User: The target is a dinitrogenase iron-molybdenum cofactor biosynthesis domain-containing protein from the TACK group.

Target sequence: MGVTVRVAIPTKVPGGLRGEVDEVFSRAPVFTIVDMNDDEPGKVTIIENAAASFSHGAGPVSVKILSDNHVELLLAPEIGVGTSTLLEELGIRYVKVEEGAKVSKLLRELK

Starting nanobody, numbered sequentially along the chain: QVQLQESGGGLVQAGGSLRLSCKASGITVSTSSMTWYRQAPGKERELVALIFATGLTTTVDSVKGRFTISRDNVQNTVYLEMNNLKPEDTAVYYCNAKPYGETELYWGQGTQVTVSS

This is the structural model for those sequences.
């Protein structure tokens, strides 16, 4: 039985492995969630980000969505200090990536 | 009872190399998400490199190609191999552990790395 690493990427619609990183983590329409089997993508799930339309509080709600989905690694553009502090407290690792990058390309860079 | 003890820091010339070690007790590195963070004076703490329980690793762009994270499961130790060091790498380096399936995080006390020009 292998353990996977669950990676989340805020993506433009429709998302998935061929999708692109959205401009803003907490406002992205979807999260593409990928279970990495070693260095290969496995199961891919696309979930809606309910926080995307909030007038405020989108950061904490987006982080809760990741936590509820057992995300271990977030690949996203620059995030605010408050958001990064929440991720750190929950043990969700965050690595900055460029907006517009292809999800599949980013995942190939994990080794 | 969990302890993370960093070592290997010090003063080094630009272009030089250091290897940091994080020896763990009370947790098992091979079943934890292990991360190196650093904090320079007046700056926020930032993630530098991580290794998951599966062995999957990644590093941030600013150190990519220069820093390598690894572990020795027998010695229960995580390493950060730092090559081609630059003055901007000067910081206190911290080891962090998140055991798989747990919500608690553990921090070491940090080790100072100073890179002179």
């Amino acid at each position: 039985m292998g353990v996977t690493v669950r990676v989340a990427i805020p993506t433009k619609v429709p998302g998935g492995l061929r999708g692109e990183v959205d401009e803003v983590f907490s406002r992205a329409p979807v999260f593409t969630i990928v279970d990495m089997n070693d260095d290969e993508p496995g199961k891919v799930t696309i979930i809606e980000n309910a926080a995307a339309s909030f007038s405020h509080g989108a950061g904490p709600v987006s982080v809760k969505i990741l936590s509820d989905n057992h995300v271990e690694l977030l690949l996203a553009p620059e995030i605010g200090v408050g958001t990064s502090t929440l991720l750190e407290e929950l043990g969700i690792r965050y690595v900055k990536v460029e907006e517009g990058a292809k999800v599949s390309k980013l995942l190939r860079e994990l080794k | 009872q969990v302890q993370l003890q960093e070592s290997g820091g010090g003063l080094v010339q630009a272009g030089g190399s250091l290897r940091l070690s994080c020896k763990a007790s009370g947790i098992t590195v091979s079943t934890s998400s292990m991360t190196w963070y650093r904090q320079a004076p007046g700056k926020e703490r930032e993630l530098v490199a991580l290794i998951f329980a599966t062995g999957l690793t990644t590093t941030v762009d600013s150190v990519k190609g220069r820093f390598t994270i690894s572990r020795d499961n027998v010695q229960n130790t995580v390493y950060l191999e730092m090559n081609n060091l630059k003055p901007e790498d000067t910081a206190v380096y911290y080891c962090n552990a998140k055991p798989y399936g747990e919500t608690e995080l553990y921090w070491g006390q940090g080790t100072q790395v100073t890179v002179s020009s």

No binding has been measured; every structure and outcome here comes from a prediction model.

What does T35I do in the nanobody's CDR1?

Advisor: It is strongly disfavored by the calculation. Thr35 hydrogen-bonds to the target's Arg93, while the variant has no reliable pose. Isoleucine is larger and lacks the hydroxyl, so it probably leaves the arginine's charged tip short of a polar partner.

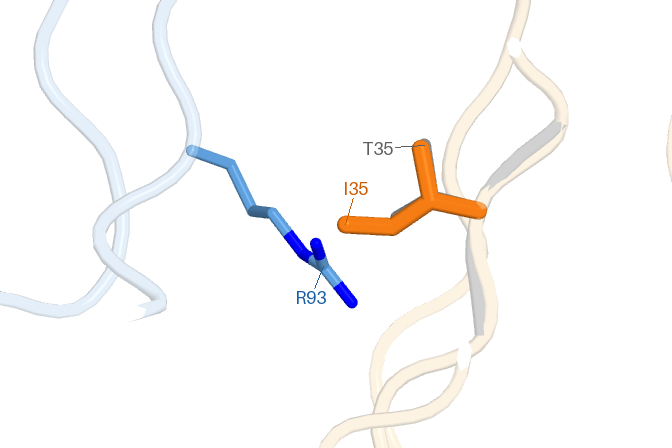
T35I laid onto the parent pose near Arg93, with the old side chain gray, the new one orange and the target blue. The close-ups each come from a single predicted structure, whose polar contacts are dashed; the description keeps to bonds found in a majority of the models.

User: What about N96D, in CDR3?

Advisor: It ranks about the same, so the parent sequence stays. Asn96 hydrogen-bonds to the target's Arg93. Aspartate might seem a natural partner for that arginine, but the pose shifts, and Asp96 forms a salt bridge with the target's Lys64, close to the like charge of its Asp68. The binder's Lys98 gains a hydrogen bond to the target's Ser67, and its Tyr100 meets the target's Glu89.

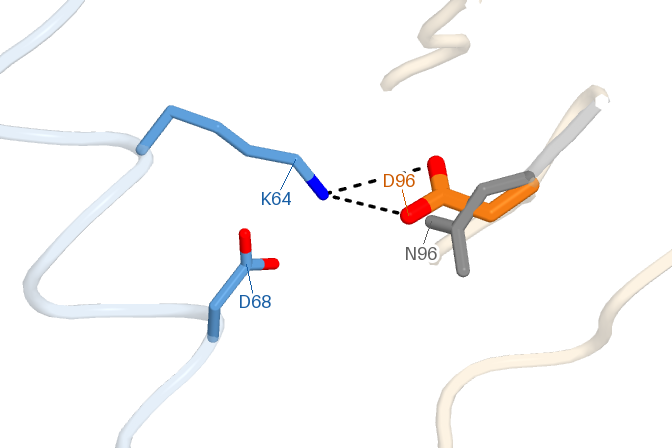
N96D in the new pose, near the target's Lys64 and Asp68.

User: And Y100W, in the same loop?

Advisor: The modelled interaction is essentially unchanged. Tyr100 has no consistent contact. In a shifted pose, the larger tryptophan rests against the target's Glu89, and framework Leu47 touches the target's Val61. The new contacts bring no net gain, and the change is not kept.

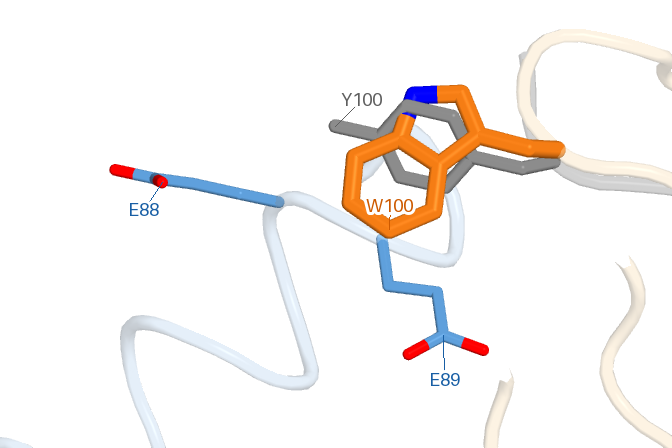
Y100W in the new pose, near the target's Glu88 and Glu89.

User: How does L105K, also in CDR3, fare?

Advisor: It ranks far worse. Leu105 lies against the target's Glu89 and Gly91, and with lysine the model cannot place the binder confidently. Despite the acid nearby, this spot seems to need nonpolar packing more than a positive charge.

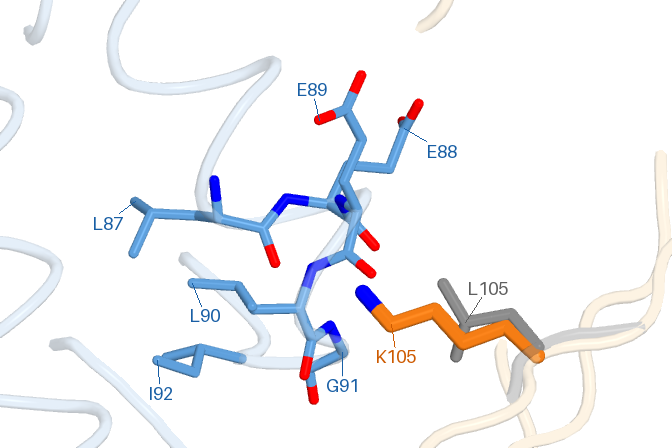
L105K laid onto the parent pose, beside target residues Leu87 to Ile92.

User: What happens with S33D in CDR1?

Advisor: The modelled interaction gets much weaker. Ser33 hydrogen-bonds to the target's Arg93 through both backbone and side chain, whereas the variant finds no dependable pose. Aspartate may be too large for that arrangement, and the target's nearby Glu72 could repel it.

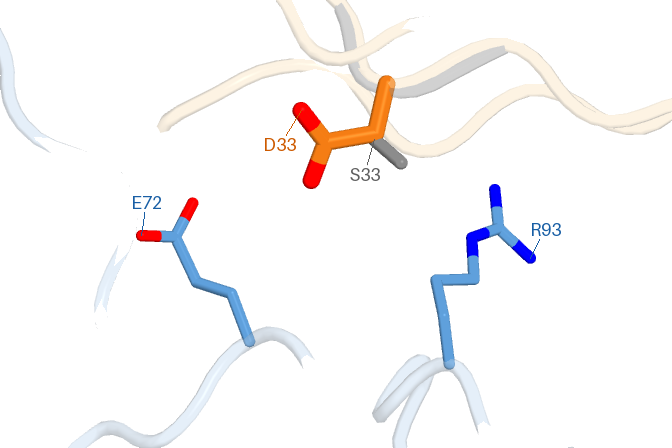
S33D laid onto the parent pose, near the target's Glu72 and Arg93.

User: And A97W in CDR3?

Advisor: That is computed to be highly unfavorable. Ala97 only grazes the target's Arg93, and tryptophan leaves the pose uncertain. Its bulky ring could crowd the interface or distort the base of the loop.

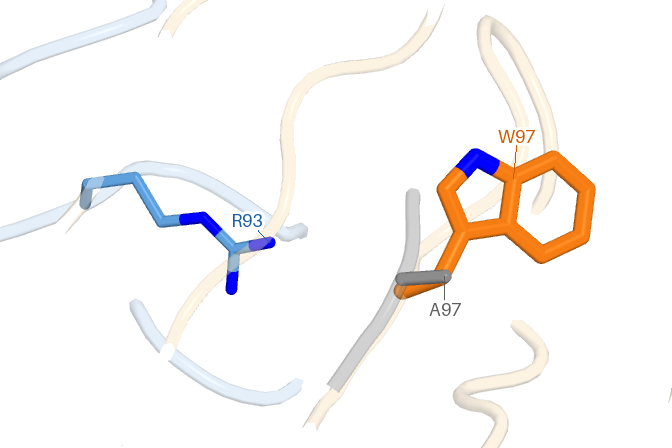
A97W laid onto the parent pose, near the target's Arg93.

User: What does S33N do?

Advisor: The calculation strongly disfavors it. No trustworthy pose emerges to replace the one in which Ser33 bonds twice to the target's Arg93. Asparagine is neutral and can hydrogen-bond, so its failure alongside aspartate points to size or geometry more than charge.

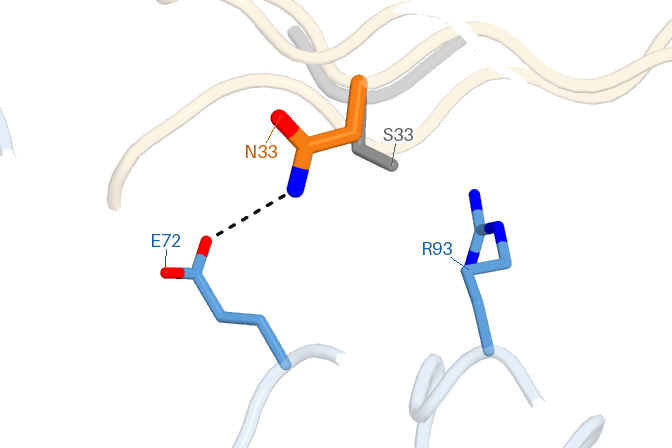
S33N near the target's Glu72 and Arg93.

User: How about G55S in CDR2?

Advisor: The ranking hardly moves, and glycine stays. Both residues merely brush the target's Lys111, so the position appears to tolerate a small side chain without profiting from it.

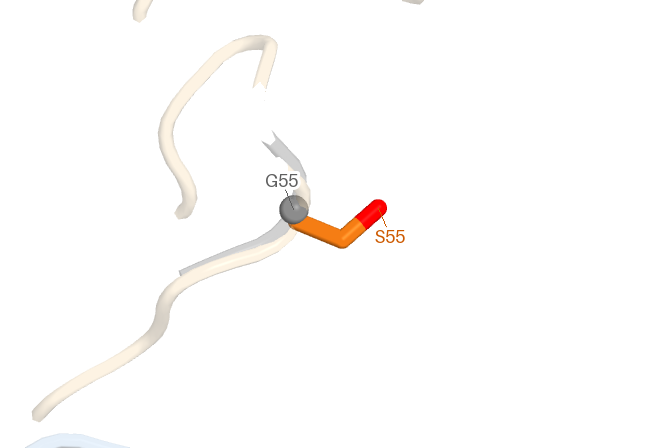
G55S, with no target residue close enough to be drawn.

User: What if F52G in CDR2 is combined with T103S in CDR3?

Advisor: Together they rank much worse. Phe52 sits against the target's Val5, Glu72, Leu73 and Arg93, while Thr103 has no regular contact. The variant cannot be placed reliably. Losing the ring is the likelier cause, though the two changes are not separated.

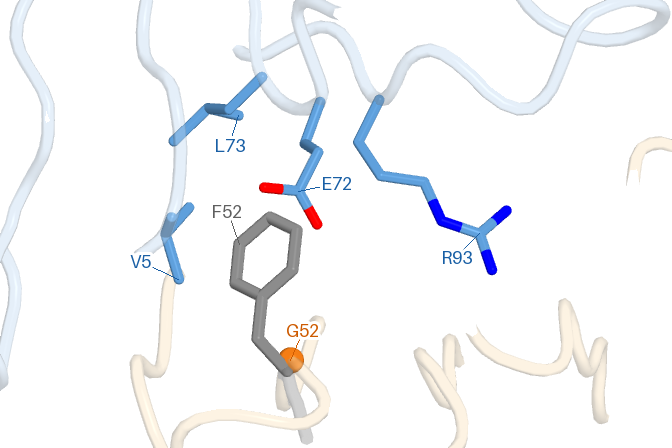
F52G laid onto the parent pose, near the target's Val5, Glu72, Leu73 and Arg93.

User: And S33N together with F52Y?

Advisor: The pair is computed to be very unfavorable. It alters both Ser33's hydrogen bonding and Phe52's packing around the target's Arg93, and no clear pose results. S33N is already damaging alone, so this design says little about tyrosine.

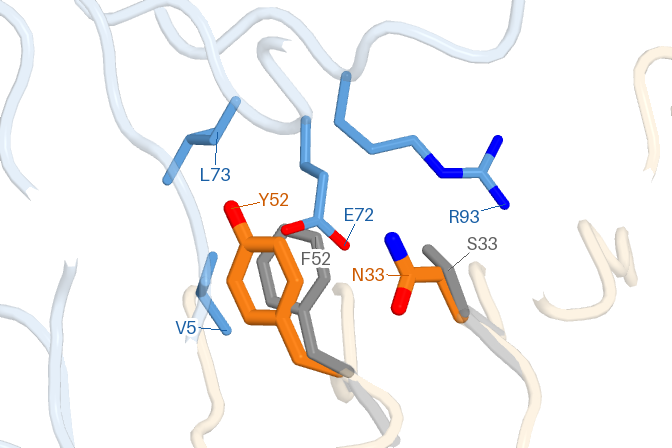
S33N and F52Y laid onto the parent pose, near the target's Val5, Glu72, Leu73 and Arg93.

User: What about T35Y?

Advisor: It ranks worse than the parent sequence. Thr35's hydrogen bond to the target's Arg93 gives way to an uncertain pose. Tyrosine has a hydroxyl but holds it much farther out. Taken with isoleucine, this suggests the position needs to be both short and polar.

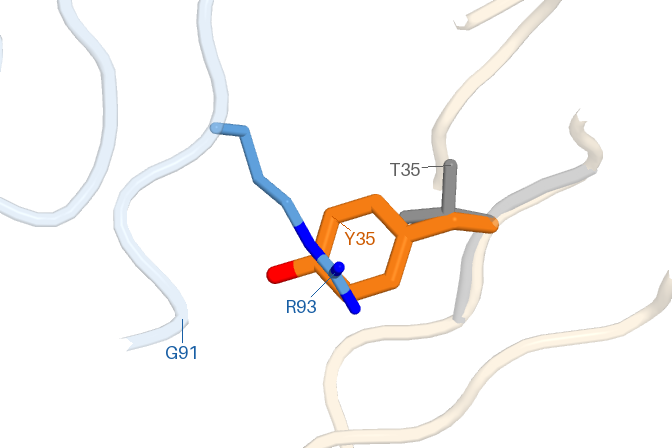
T35Y laid onto the parent pose, near the target's Gly91 and Arg93.

User: How does L56K in CDR2 do?

Advisor: The modelled interaction gets weaker. Leu56 nestles among the target's Val5, Leu110 and Lys111, and the lysine variant has no well-defined pose. A charge probably suits that largely nonpolar patch poorly, even with the target's Asp38 and Asp39 nearby.

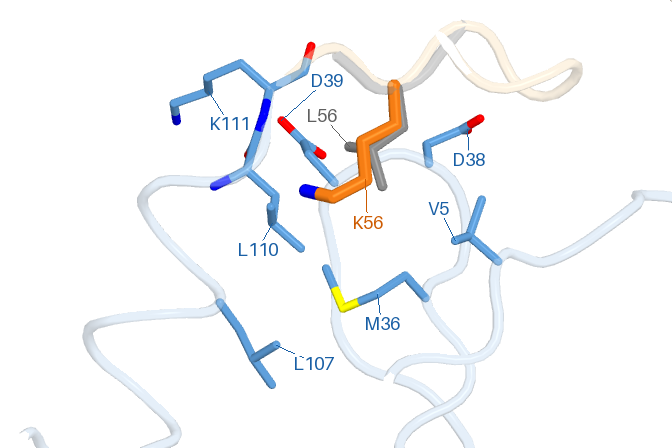
L56K laid onto the parent pose, with target residues including Val5, Met36, Asp38, Asp39, Leu110 and Lys111.

User: What does F52Y do alone?

Advisor: It is heavily disfavored by the calculation. One added hydroxyl is enough to lose a reliable pose. Phe52's site against the target's Val5, Glu72, Leu73 and Arg93 may have no room for that group, or may bury it without a partner.

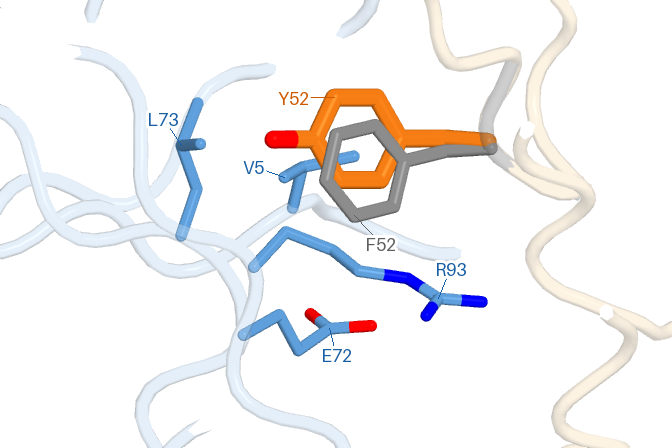
F52Y laid onto the parent pose, near the target's Val5, Glu72, Leu73 and Arg93.

User: And T58S in CDR2?

Advisor: It comes out level with the parent sequence, which is retained. Thr58 contacts the target's Leu110. Serine lacks its methyl group and, in a shifted pose, only skims the target's Gly57, Pro60 and Val61. The binder's Leu50 and Tyr100 pick up the target's Val61 and Glu89 respectively, which may offset the loss.

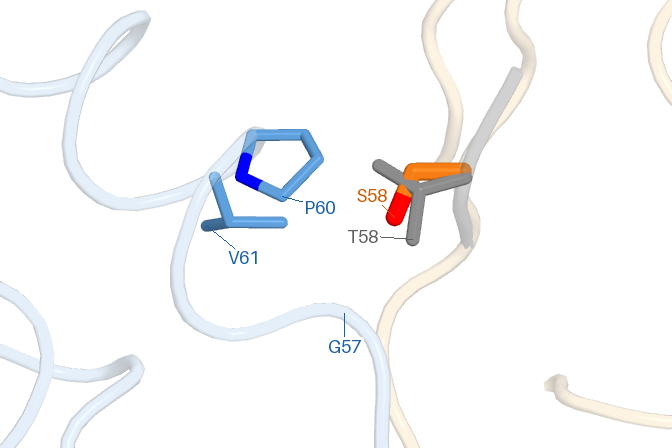
T58S in the new pose, near the target's Gly57, Pro60 and Val61.

User: What about T54L, in the same loop?

Advisor: This design ranks far worse. Thr54 lies along the target's Val3, Thr4 and Val5, and with leucine the placement becomes unreliable. Although the valines are nonpolar, leucine may be too long to fit against them.

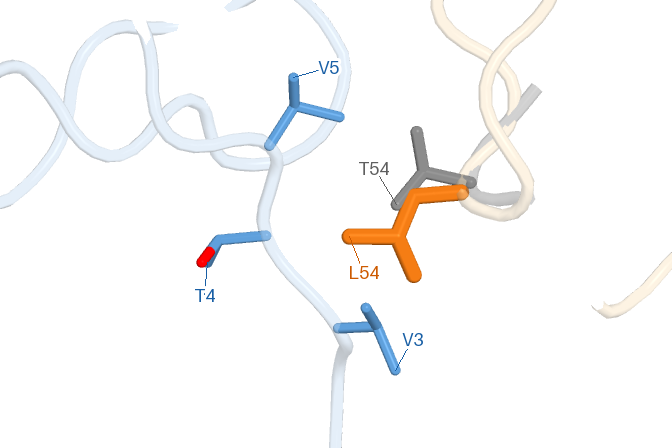
T54L laid onto the parent pose, near the target's Val3, Thr4 and Val5.

User: And T54P?

Advisor: It is favored by the calculation and becomes the parent sequence. Pro54 keeps the contacts with the target's Val3 and Val5 but drops Thr4, while the binder's Leu56 now also reaches the target's Met36. Proline is more compact than leucine and restricts the backbone, which may hold CDR2 in a shape that fits this patch.

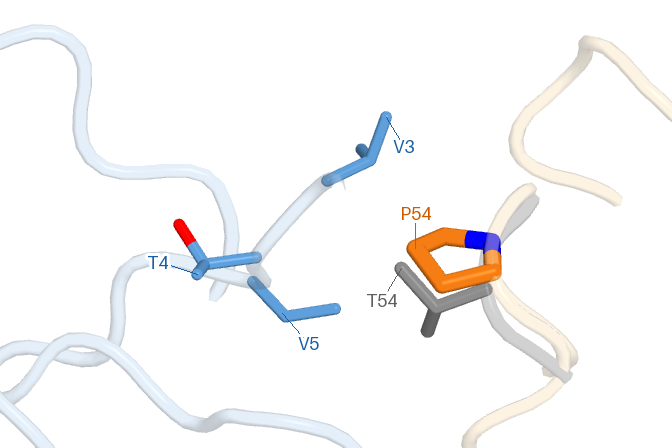
T54P near the target's Val3, Thr4 and Val5.

User: What do S33F and F52N do together?

Advisor: The modelled interaction gets far weaker. The binder adopts a different pose: Phe33 meets the target's Pro60 and Leu86 instead of bonding to Arg93, and Asn52 makes no lasting contact where phenylalanine touched four residues. Either change could be responsible, since both positions have proved sensitive.

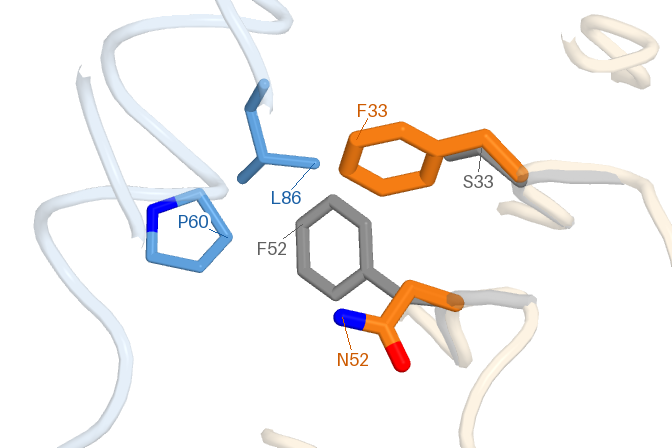
S33F and F52N in the new pose, with the target's Pro60 and Leu86.

User: How does T57R in CDR2 fare?

Advisor: It is computed to be highly favorable and is carried forward. Arg57 keeps threonine's backbone-to-backbone hydrogen bond with the target's Lys111, while the salt bridge between the binder's Lys64 and the target's Glu109 disappears. With no new contact for the arginine, the contacts do not explain the gain.

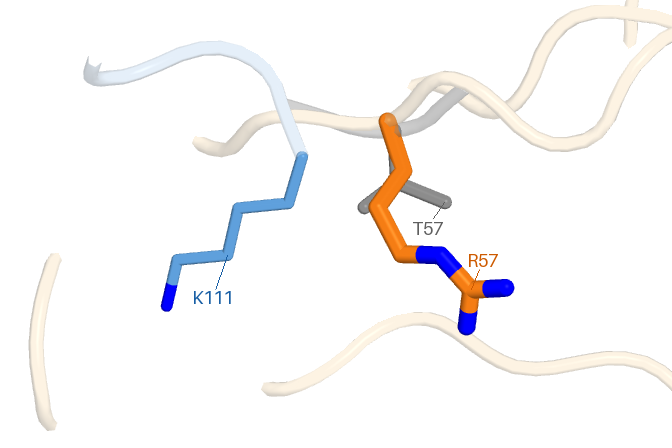
T57R beside the target's Lys111.

User: What about L50V in CDR2 with Y100H in CDR3?

Advisor: The pair ranks better, and both changes are kept. The shorter Val50 rests on the target's Arg93, as leucine did. Tyr100 lightly touches the target's Val3 in the parent sequence, and His100 just as lightly touches its Glu72. These small differences give no clear reason for the gain, and neither change can be credited alone.

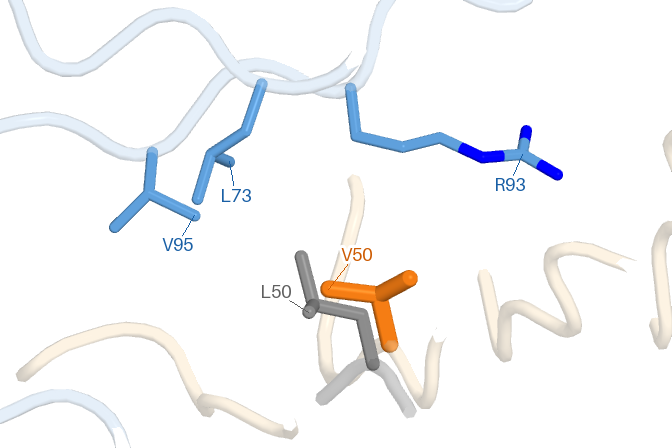
L50V near the target's Leu73, Arg93 and Val95.

User: Which design is best overall?

Advisor: The one carrying L50V, T54P, T57R and Y100H, which ranks far better than the start and has a confidently predicted interface.

Its sequence is: QVQLQESGGGLVQAGGSLRLSCKASGITVSTSSMTWYRQAPGKERELVAVIFAPGLRTTVDSVKGRFTISRDNVQNTVYLEMNNLKPEDTAVYYCNAKPHGETELYWGQGTQVTVSS

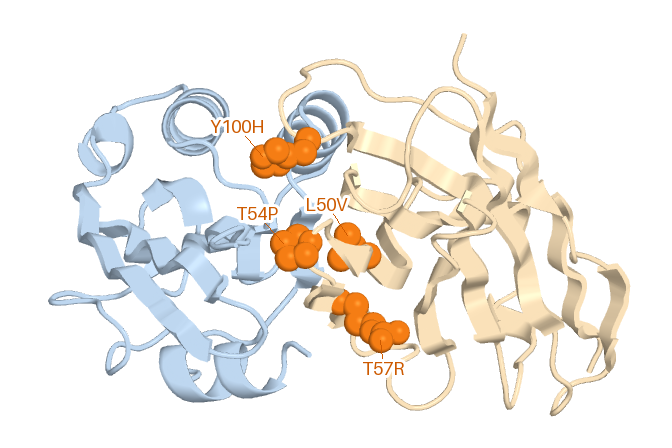
The final complex, with the target pale blue, the binder pale orange and the changed side chains as orange spheres.

User: What does this target want from a binder?

Advisor: The predictions favor surrounding the target's Arg93. The binder's Ser33, Thr35, Tyr37 and Asn96 hydrogen-bond to it, while Leu47, Val50 and Phe52 press against it. Positions 33 and 35 appear to need small hydroxyl-bearing side chains, and position 52 does best with phenylalanine.

Against the target's Val3, Val5, Met36 and Leu110, they favor a largely nonpolar CDR2 surface, with compact proline at 54 and leucine at 56. Arginine is preferred to threonine at 57, whose backbone bonds to the target's Lys111. On the other flank, the binder's Arg45 pairs with the target's Glu88, and its Leu105 covers the target's Glu89 and Gly91.

The calculation argues against extra bulk at binder positions 33, 35 and 97, leucine at 54, tyrosine at 52, and lysine in place of the leucines at 56 and 105.